# Designing a minibinder for a Bacillales replication initiation protein

The problem at this site is to cover exposed aromatic and aliphatic side chains while also satisfying the backbone groups and charges among them. The target is a replication initiation protein from Bacillales, possibly a single domain of it. Every structure and binding effect described here is inferred by computation, and none has been measured.

Target sequence: MEPGRTAAAQKHRVLSDGGGGFTPIPHAIYREIMPELVAKYDGATARDALTIYMYLQAHAHGKETNDFYMWAYPTVEQIRRDTGIHGDRIRPLVSIMESEGLVMTEKVAWMGNVKKLYLPLFYPKRYDSYLRDGTDS

The 82-residue starting binder: SNDEQLDMKMHMLYSLALLAEENDKERVKRVVEKQLERILEKYDRKKIKRIMKKYIELAKRMKNEKAKEVLEDLYKKYLENQ

Predicted structure:
């Protein structure tokens, strides 16, 4: 059994019906957006912003009957704990992600506290390559 | 599962519609329409209708007026009378 065929079979299982779920990420996020973040800010900011982005994407599951359908709502402490990014940097990084169109946020009152919700996005506002599909000659 | 695939495809549809906030709304609507047509070919129309209502309300709450208009136009065209 060739190693490449084994890896392809495992990928197929994940994409089809394998346990654990997955989230697709458009290639543009790491082929175009990440280099732009590196250039505009720096490498650490780009890596950490996209790490938080992937973390939020993995936590944006839900059922349509859920009040927070497709929103992620980890606490800052959960983000710090699970990504290793220092807590003081998380809010500024999320602010950068908002300005770049990677996430929308909302604050809601929940059980006597303020809960922050994150809606990760697939198509940053300034990225229009998905609008050039060849039908607008 | 099929339900998780639909949830993700509709989330991507909403994210695509948000491009109307900074791009030509009619061009964005044509792209979103093509995606909605593909989704309608494979998934339960009643569930698509419920999810679309949620995203229209979300666009309203977030004050994304142009994304809301795109989604409302397509809701009326494909979903309202089902």
């Amino acid at each position: 059994m060739e190693p490449g065929r084994t890896a392809a079979a495992q990928k197929h299982r994940v994409l089809s019906d394998g346990g654990g779920g997955f989230t697709p990420i458009p290639h543009a996020i790491y082929r175009e957006i990440m280099p732009e973040l590196v250039a505009k800010y720096d490498g650490a900011t780009a890596r950490d912003a996209l790490t938080i982005y992937m973390y939020l994407q993995a936590h944006a599951h839900g059922k349509e009957t859920n009040d927070f359908y497709m929103w992620a709502y980890p606490t800052v402490e959960q983000i710090r704990r699970d990504t290793g990014i220092h807590g003081d940097r998380i809010r500024p990084l999320v602010s950068i992600m908002e300005s770049e169109g990677l996430v929308m946020t909302e604050k809601v009152a929940w059980m006597g506290n303020v809960k922050k919700l994150y809606l990760p996005l697939f198509y940053p506002k300034r990225y229009d390559s998905y609008l050039r599909d060849g039908t607008d000659s | 599962s099929n339900d998780e695939q639909l949830d993700m495809k509709m989330h991507m549809l909403y994210s695509l519609a948000l491009l109307a906030e900074e791009n030509d709304k009619e061009r964005v609507k044509r792209v979103v329409e093509k995606q909605l047509e593909r989704i309608l070919e494979k998934y339960d129309r009643k569930k698509i209708k419920r999810i679309m209502k949620k995203y229209i309300e979300l666009a309203k709450r977030m004050k994304n007026e142009k994304a809301k208009e795109v989604l409302e136009d397509l809701y009326k065209k494909y979903l309202e009378n089902q």

Binder helix 1 lies along target L119 to K125, helix 2 meets target L131, and helix 3 runs past target E64, Y69, W71 and M104. Each mutant is built on the best design so far, the incumbent, and compared with it. Substitutions are always in the binder, and target residues are marked as such.

1. V28L, V31A, Y55R and L58M together score far below the incumbent. The original valines touch target L131, Y55 rests on target Y69, and L58 on target W71. The mutant has no reliable placement, and no single substitution can be blamed.

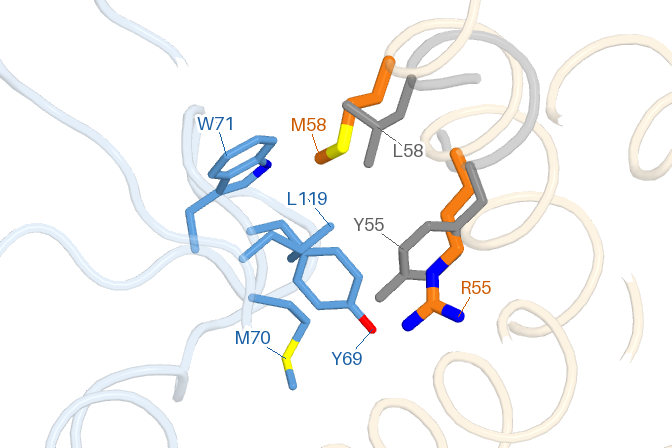
L58M and Y55R overlaid on the earlier pose near target Y69, M70 and W71, with old side chains gray, new ones orange and target residues blue. In every panel, a dashed line is a polar contact in that particular model; the description keeps to bonds found in a majority of the models.

2. L16M with R50Y is predicted to be deleterious. L16 lies against target Y123, and R50 forms a salt bridge with target E64 that tyrosine cannot reproduce. The new complex is too uncertain to interpret.

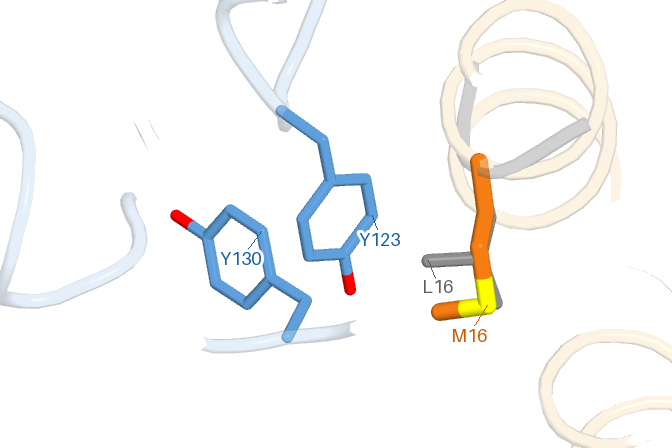
L16M beside target Y123 and Y130.

3. With L19V and N23K, the modelled interface deteriorates sharply. L19 spans target Y123, K125 and L131, the last also touched by N23. Valine may be too short for that span, though no dependable pose emerges to confirm it.

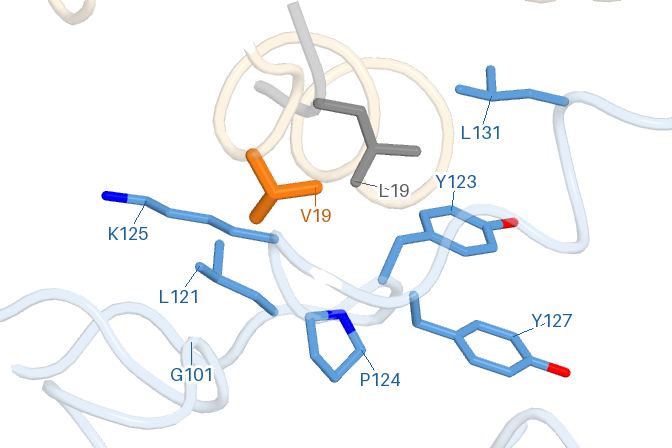
L19V overlaid on the earlier pose near target Y123, K125 and L131.

4. M12Q ranks far lower. Methionine lies against target F122 and Y123, whereas the mutant finds no convincing position. Glutamine is similar in length, so the likely cost is putting a polar amide against those rings.

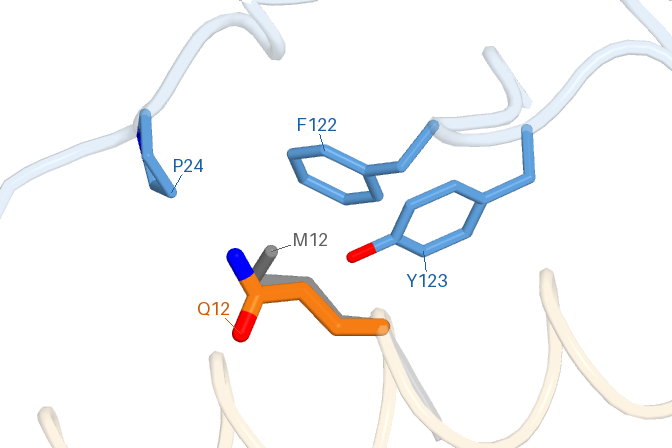
M12Q near target P24, F122 and Y123.

5. L16M alone is less likely to bind, by the model, and its placement is uncertain. It therefore suffices for a loss like that of mutant 2. Perhaps flexible methionine settles against target Y123 less readily than leucine.

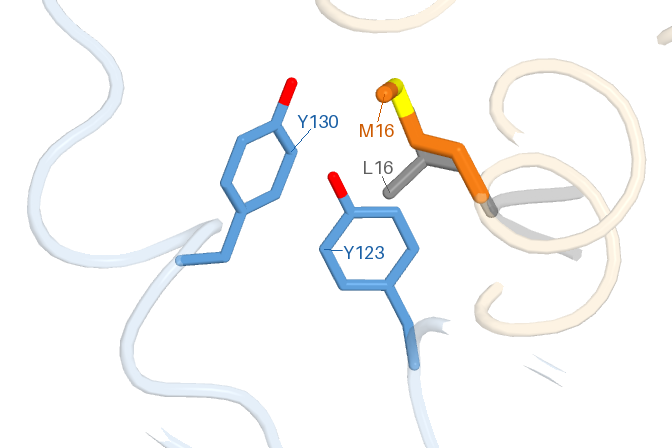
L16M with target Y123 and Y130.

6. The combination L16I, R30M, L58M and R61Y scores far below the incumbent. It alters the residues touching target Y123 and W71 and removes the salt bridge from R61 to target E106; R30 has no consistent partner. Without a credible pose, these effects cannot be separated.

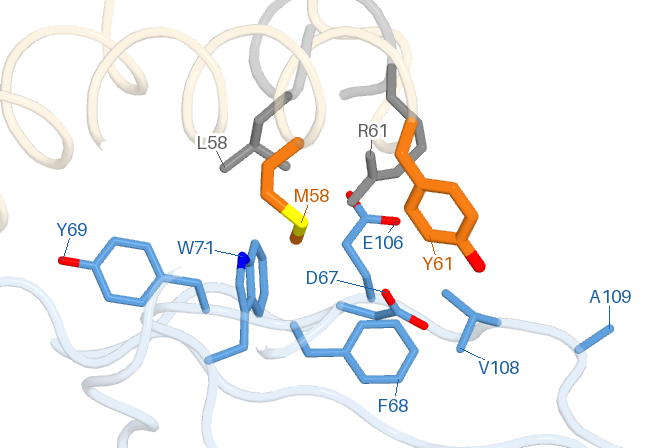
L58M and R61Y near target Y69, W71 and E106.

7. D7H, M8Y, E22D and N23R are collectively predicted to be neutral, so the incumbent stays. H7 keeps the hydrogen bond to target Y69, Y8 adds one to the backbone of target F22, and D22 and R23 retain their partners. Possibly offsetting the gain, H11 stops packing against target P120, while S15 loses target L121 and its bond to the target Y123 backbone.

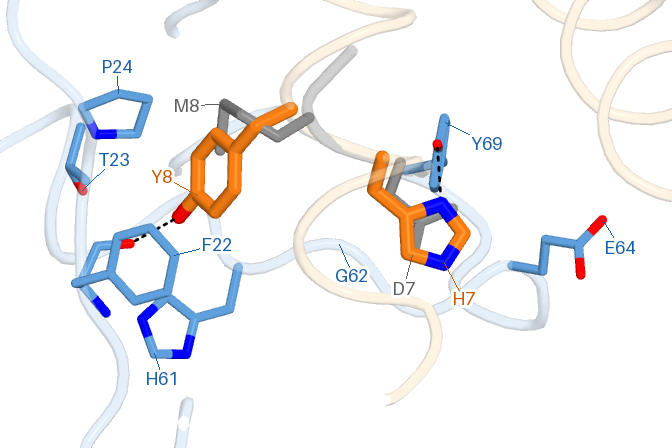
M8Y and D7H near target F22, T23, P24 and Y69.

8. S15Y, L19F, V28L and R30H rank much lower, with no trustworthy pose. The small S15 hydrogen-bonds to the backbone of target F122 and Y123, where tyrosine probably lacks room. L19 and V28, both touching target L131, also grow, so crowding could arise elsewhere.

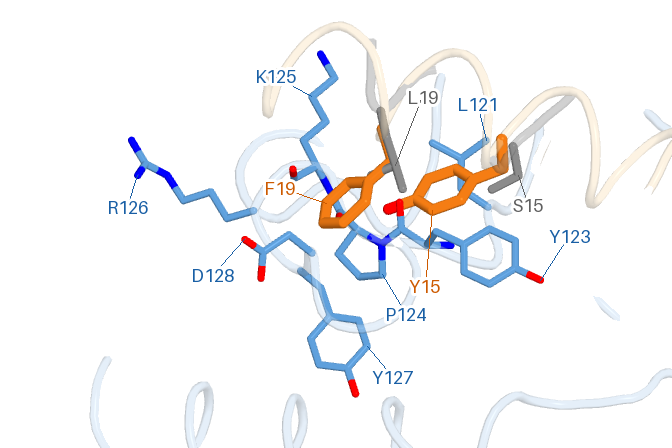
S15Y and L19F overlaid on the earlier pose near target L121, Y123 and K125.

9. N23S with R61E is predicted to be strongly deleterious. Serine shortens a residue touching target L131, and glutamate puts a like charge where arginine pairs with target E106. Repulsion is plausible, but the mutant cannot be placed reliably.

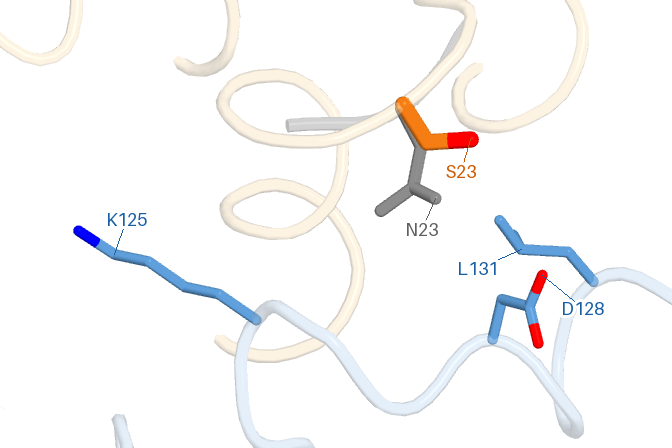
N23S overlaid on the earlier pose near target K125, D128 and L131.

10. With K47R and L58Y, the modelled interface improves, and both are carried forward. R47 makes a salt bridge with target E64, which lysine only touched, although K54 loses its hold on that residue. Y58 keeps the packing against target W71 and adds a hydrogen bond to the target Y69 backbone, something leucine's side chain cannot do. Either substitution could account for the gain.

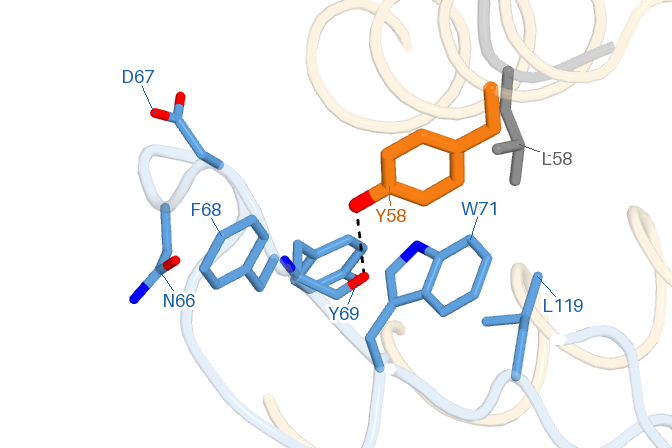
L58Y near target F68, Y69 and W71.

11. L18R with L19A scores far below the new incumbent, and no clear pose survives. L18 covers target M104 and L121, while L19 meets target Y123 and K125. Adding charge to one nonpolar contact and truncating its neighbour probably undermines this stretch.

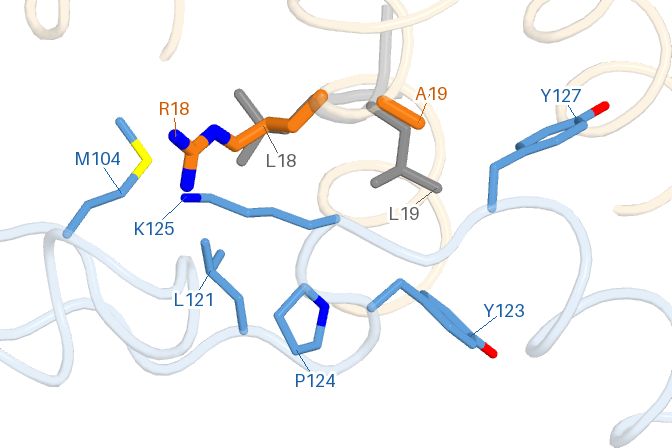
L19A and L18R overlaid on the earlier pose near target M104, L121, Y123 and K125.

12. N2H with M62Q ranks higher and becomes the incumbent. Position 2 has no lasting target contact before or after. Q62 keeps methionine's contact with target M104 but not W71, and R61 packs less against target E106. These contacts do not explain the improvement.

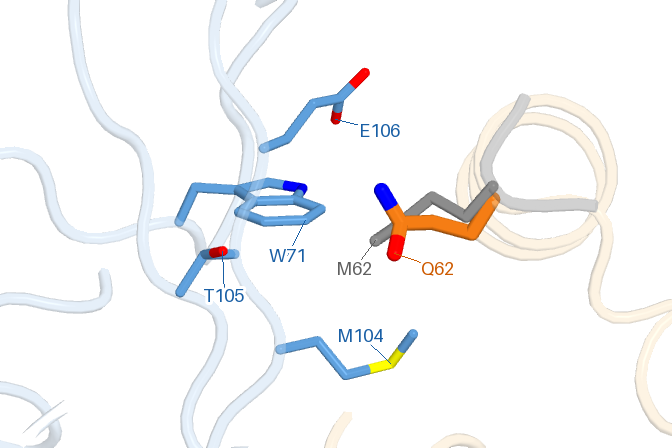
M62Q near target W71, M104, T105 and E106.

13. E4K, D7H, M8Y and R47K make binding less likely, by the model. Position 4 only grazes the target either way. H7 and Y8 bond to the backbone of target G62 and F22, respectively, but H11 and S15 lose contacts as in mutant 7. K47 gives up the salt bridge to target E64, although K54 returns there. Since D7H and M8Y were tolerated in that earlier combination, the missing bridge is a reasonable suspect.

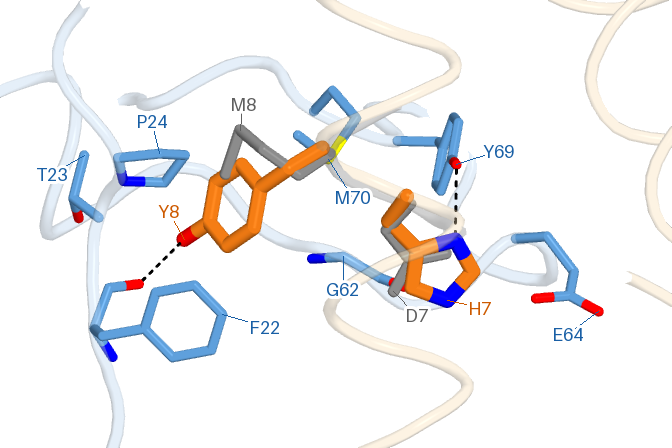
M8Y and D7H near target F22, P24, G62 and Y69.

14. D7P with K34E ranks lower. Proline still touches target Y69 but loses aspartate's hydrogen bond to it and may distort the helix. E34 merely brushes target T135, where K34 had no regular partner. H11 and S15 again lose contacts, while N23 and K54 gain backbone bonds.

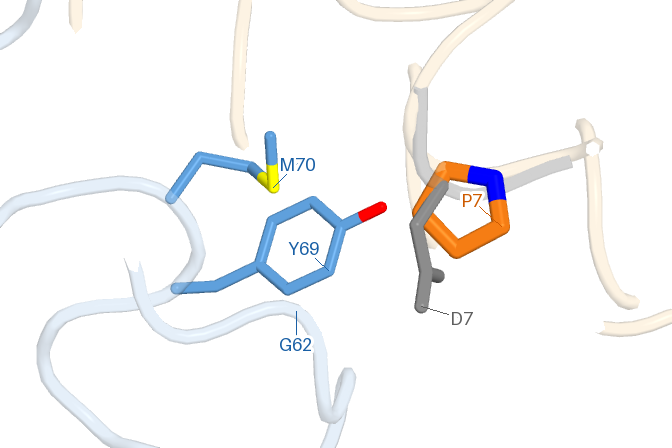
D7P near target G62, Y69 and M70.

15. Y14F, R38K, A59T and K63G are together predicted to be beneficial, and all are kept. Y14 touched target L119; F14 also reaches target M104, a nonpolar setting that may suit a ring without a hydroxyl. K54 gains a salt bridge to target D67, while M8 loses target F122. The other substituted residues make no persistent target contact, but indirect effects remain possible.

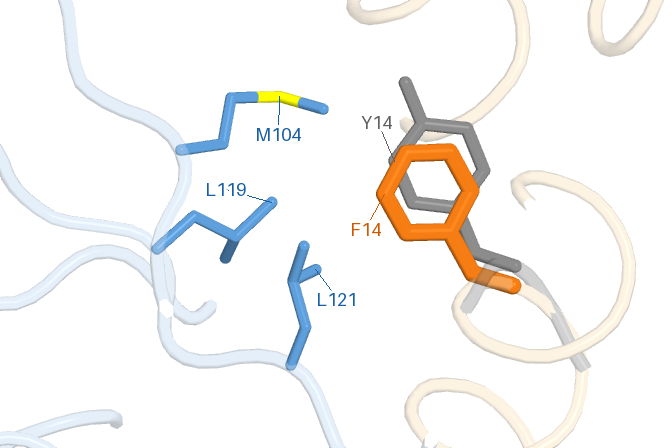
Y14F near target M104, L119 and L121.

16. Y55M scores above the incumbent and replaces it. Tyrosine rested on target Y69, whereas methionine packs against target M70. D7 and H11 gain hydrogen bonds to target H61, although some packing is lost, including L18 against target L121. The slimmer side chain may let the helices settle more favorably.

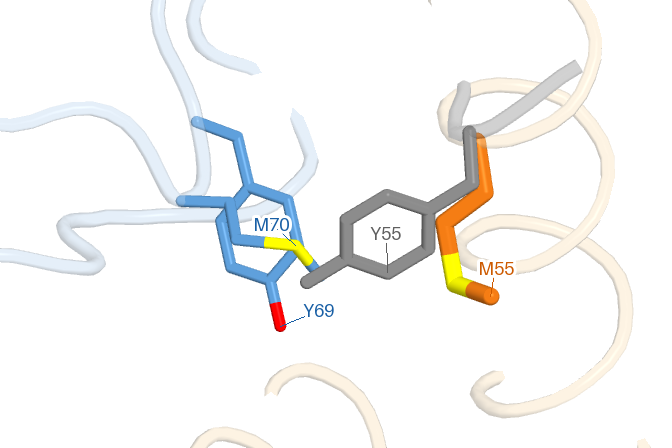
Y55M beside target Y69 and M70.

17. Under F14R and I51S, the modelled interface deteriorates severely, leaving no reliable pose. F14 sits among target M70, M104 and L119, and I51 against target E64 and Y69. Both substitutions trade nonpolar packing for polarity, probably at a cost.

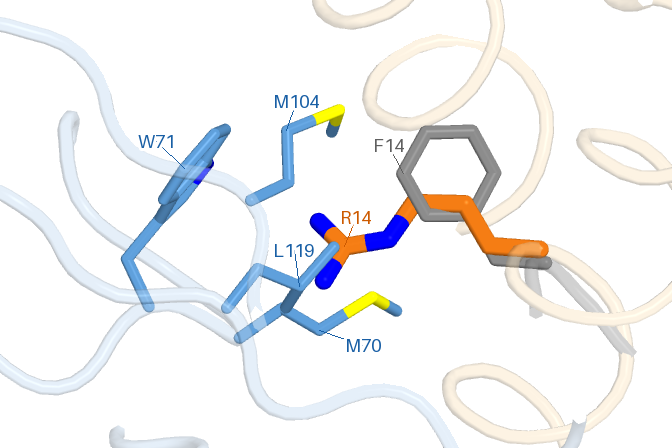
F14R overlaid on the earlier pose near target M70, M104 and L119.

18. L16Y ranks about level with the incumbent and is not adopted. Tyrosine keeps the contact with target Y123, though L19, N23 and V28 lose target L131. Bulk alone is therefore unlikely to explain the predicted penalty for L16M.

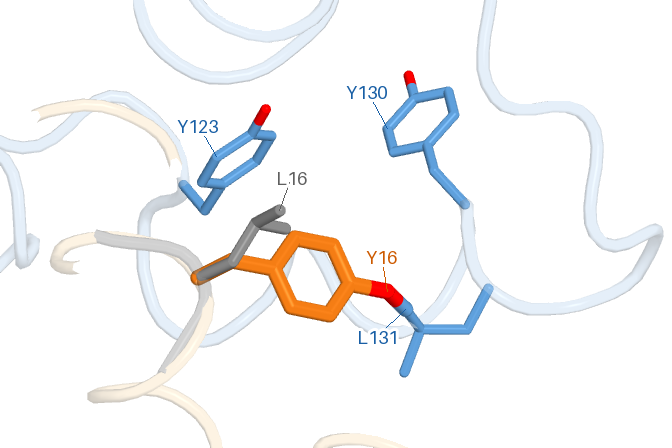
L16Y near target Y123, Y130 and L131.

The best design is mutant 16, carrying N2H, Y14F, R38K, K47R, Y55M, L58Y, A59T, M62Q and K63G. It ranks far above the start, with a confidently predicted interface.

Its sequence: SHDEQLDMKMHMLFSLALLAEENDKERVKRVVEKQLEKILEKYDRKRIKRIMKKMIEYTKRQGNEKAKEVLEDLYKKYLENQ

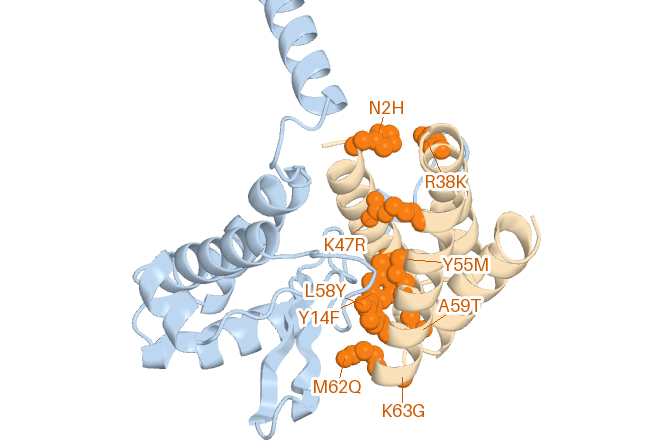
The final complex, with the target pale blue, the binder pale orange and side chains that differ from the start as orange spheres.

The predictions favor a nonpolar face on helix 1: M12 against target F122, F14 and L18 against target M104, and L19 across target Y123, K125 and L131. Position 16 accepts leucine or tyrosine against target Y123. Within this face, H11 and the small S15 bond to target backbone, while D7 bonds to target Y69. V28 and V31 on helix 2 cover target L131.

On helix 3, the predictions favor methionine at 55 against target M70 and tyrosine at 58, which combines packing on target W71 with a backbone hydrogen bond. Arginines at 47, 50 and 61 complement target E64 and E106, and Q62 finishes with bonds to target E106 and the T105 backbone.

The clearest things to avoid, by the model, are glutamine at 12 and methionine at 16, each tested alone. Evidence from combined substitutions argues more tentatively against charge at 14 or 18, bulk at 15, shorter side chains at 19 or 51, proline at 7, and removing the positive charges that face the target's glutamates.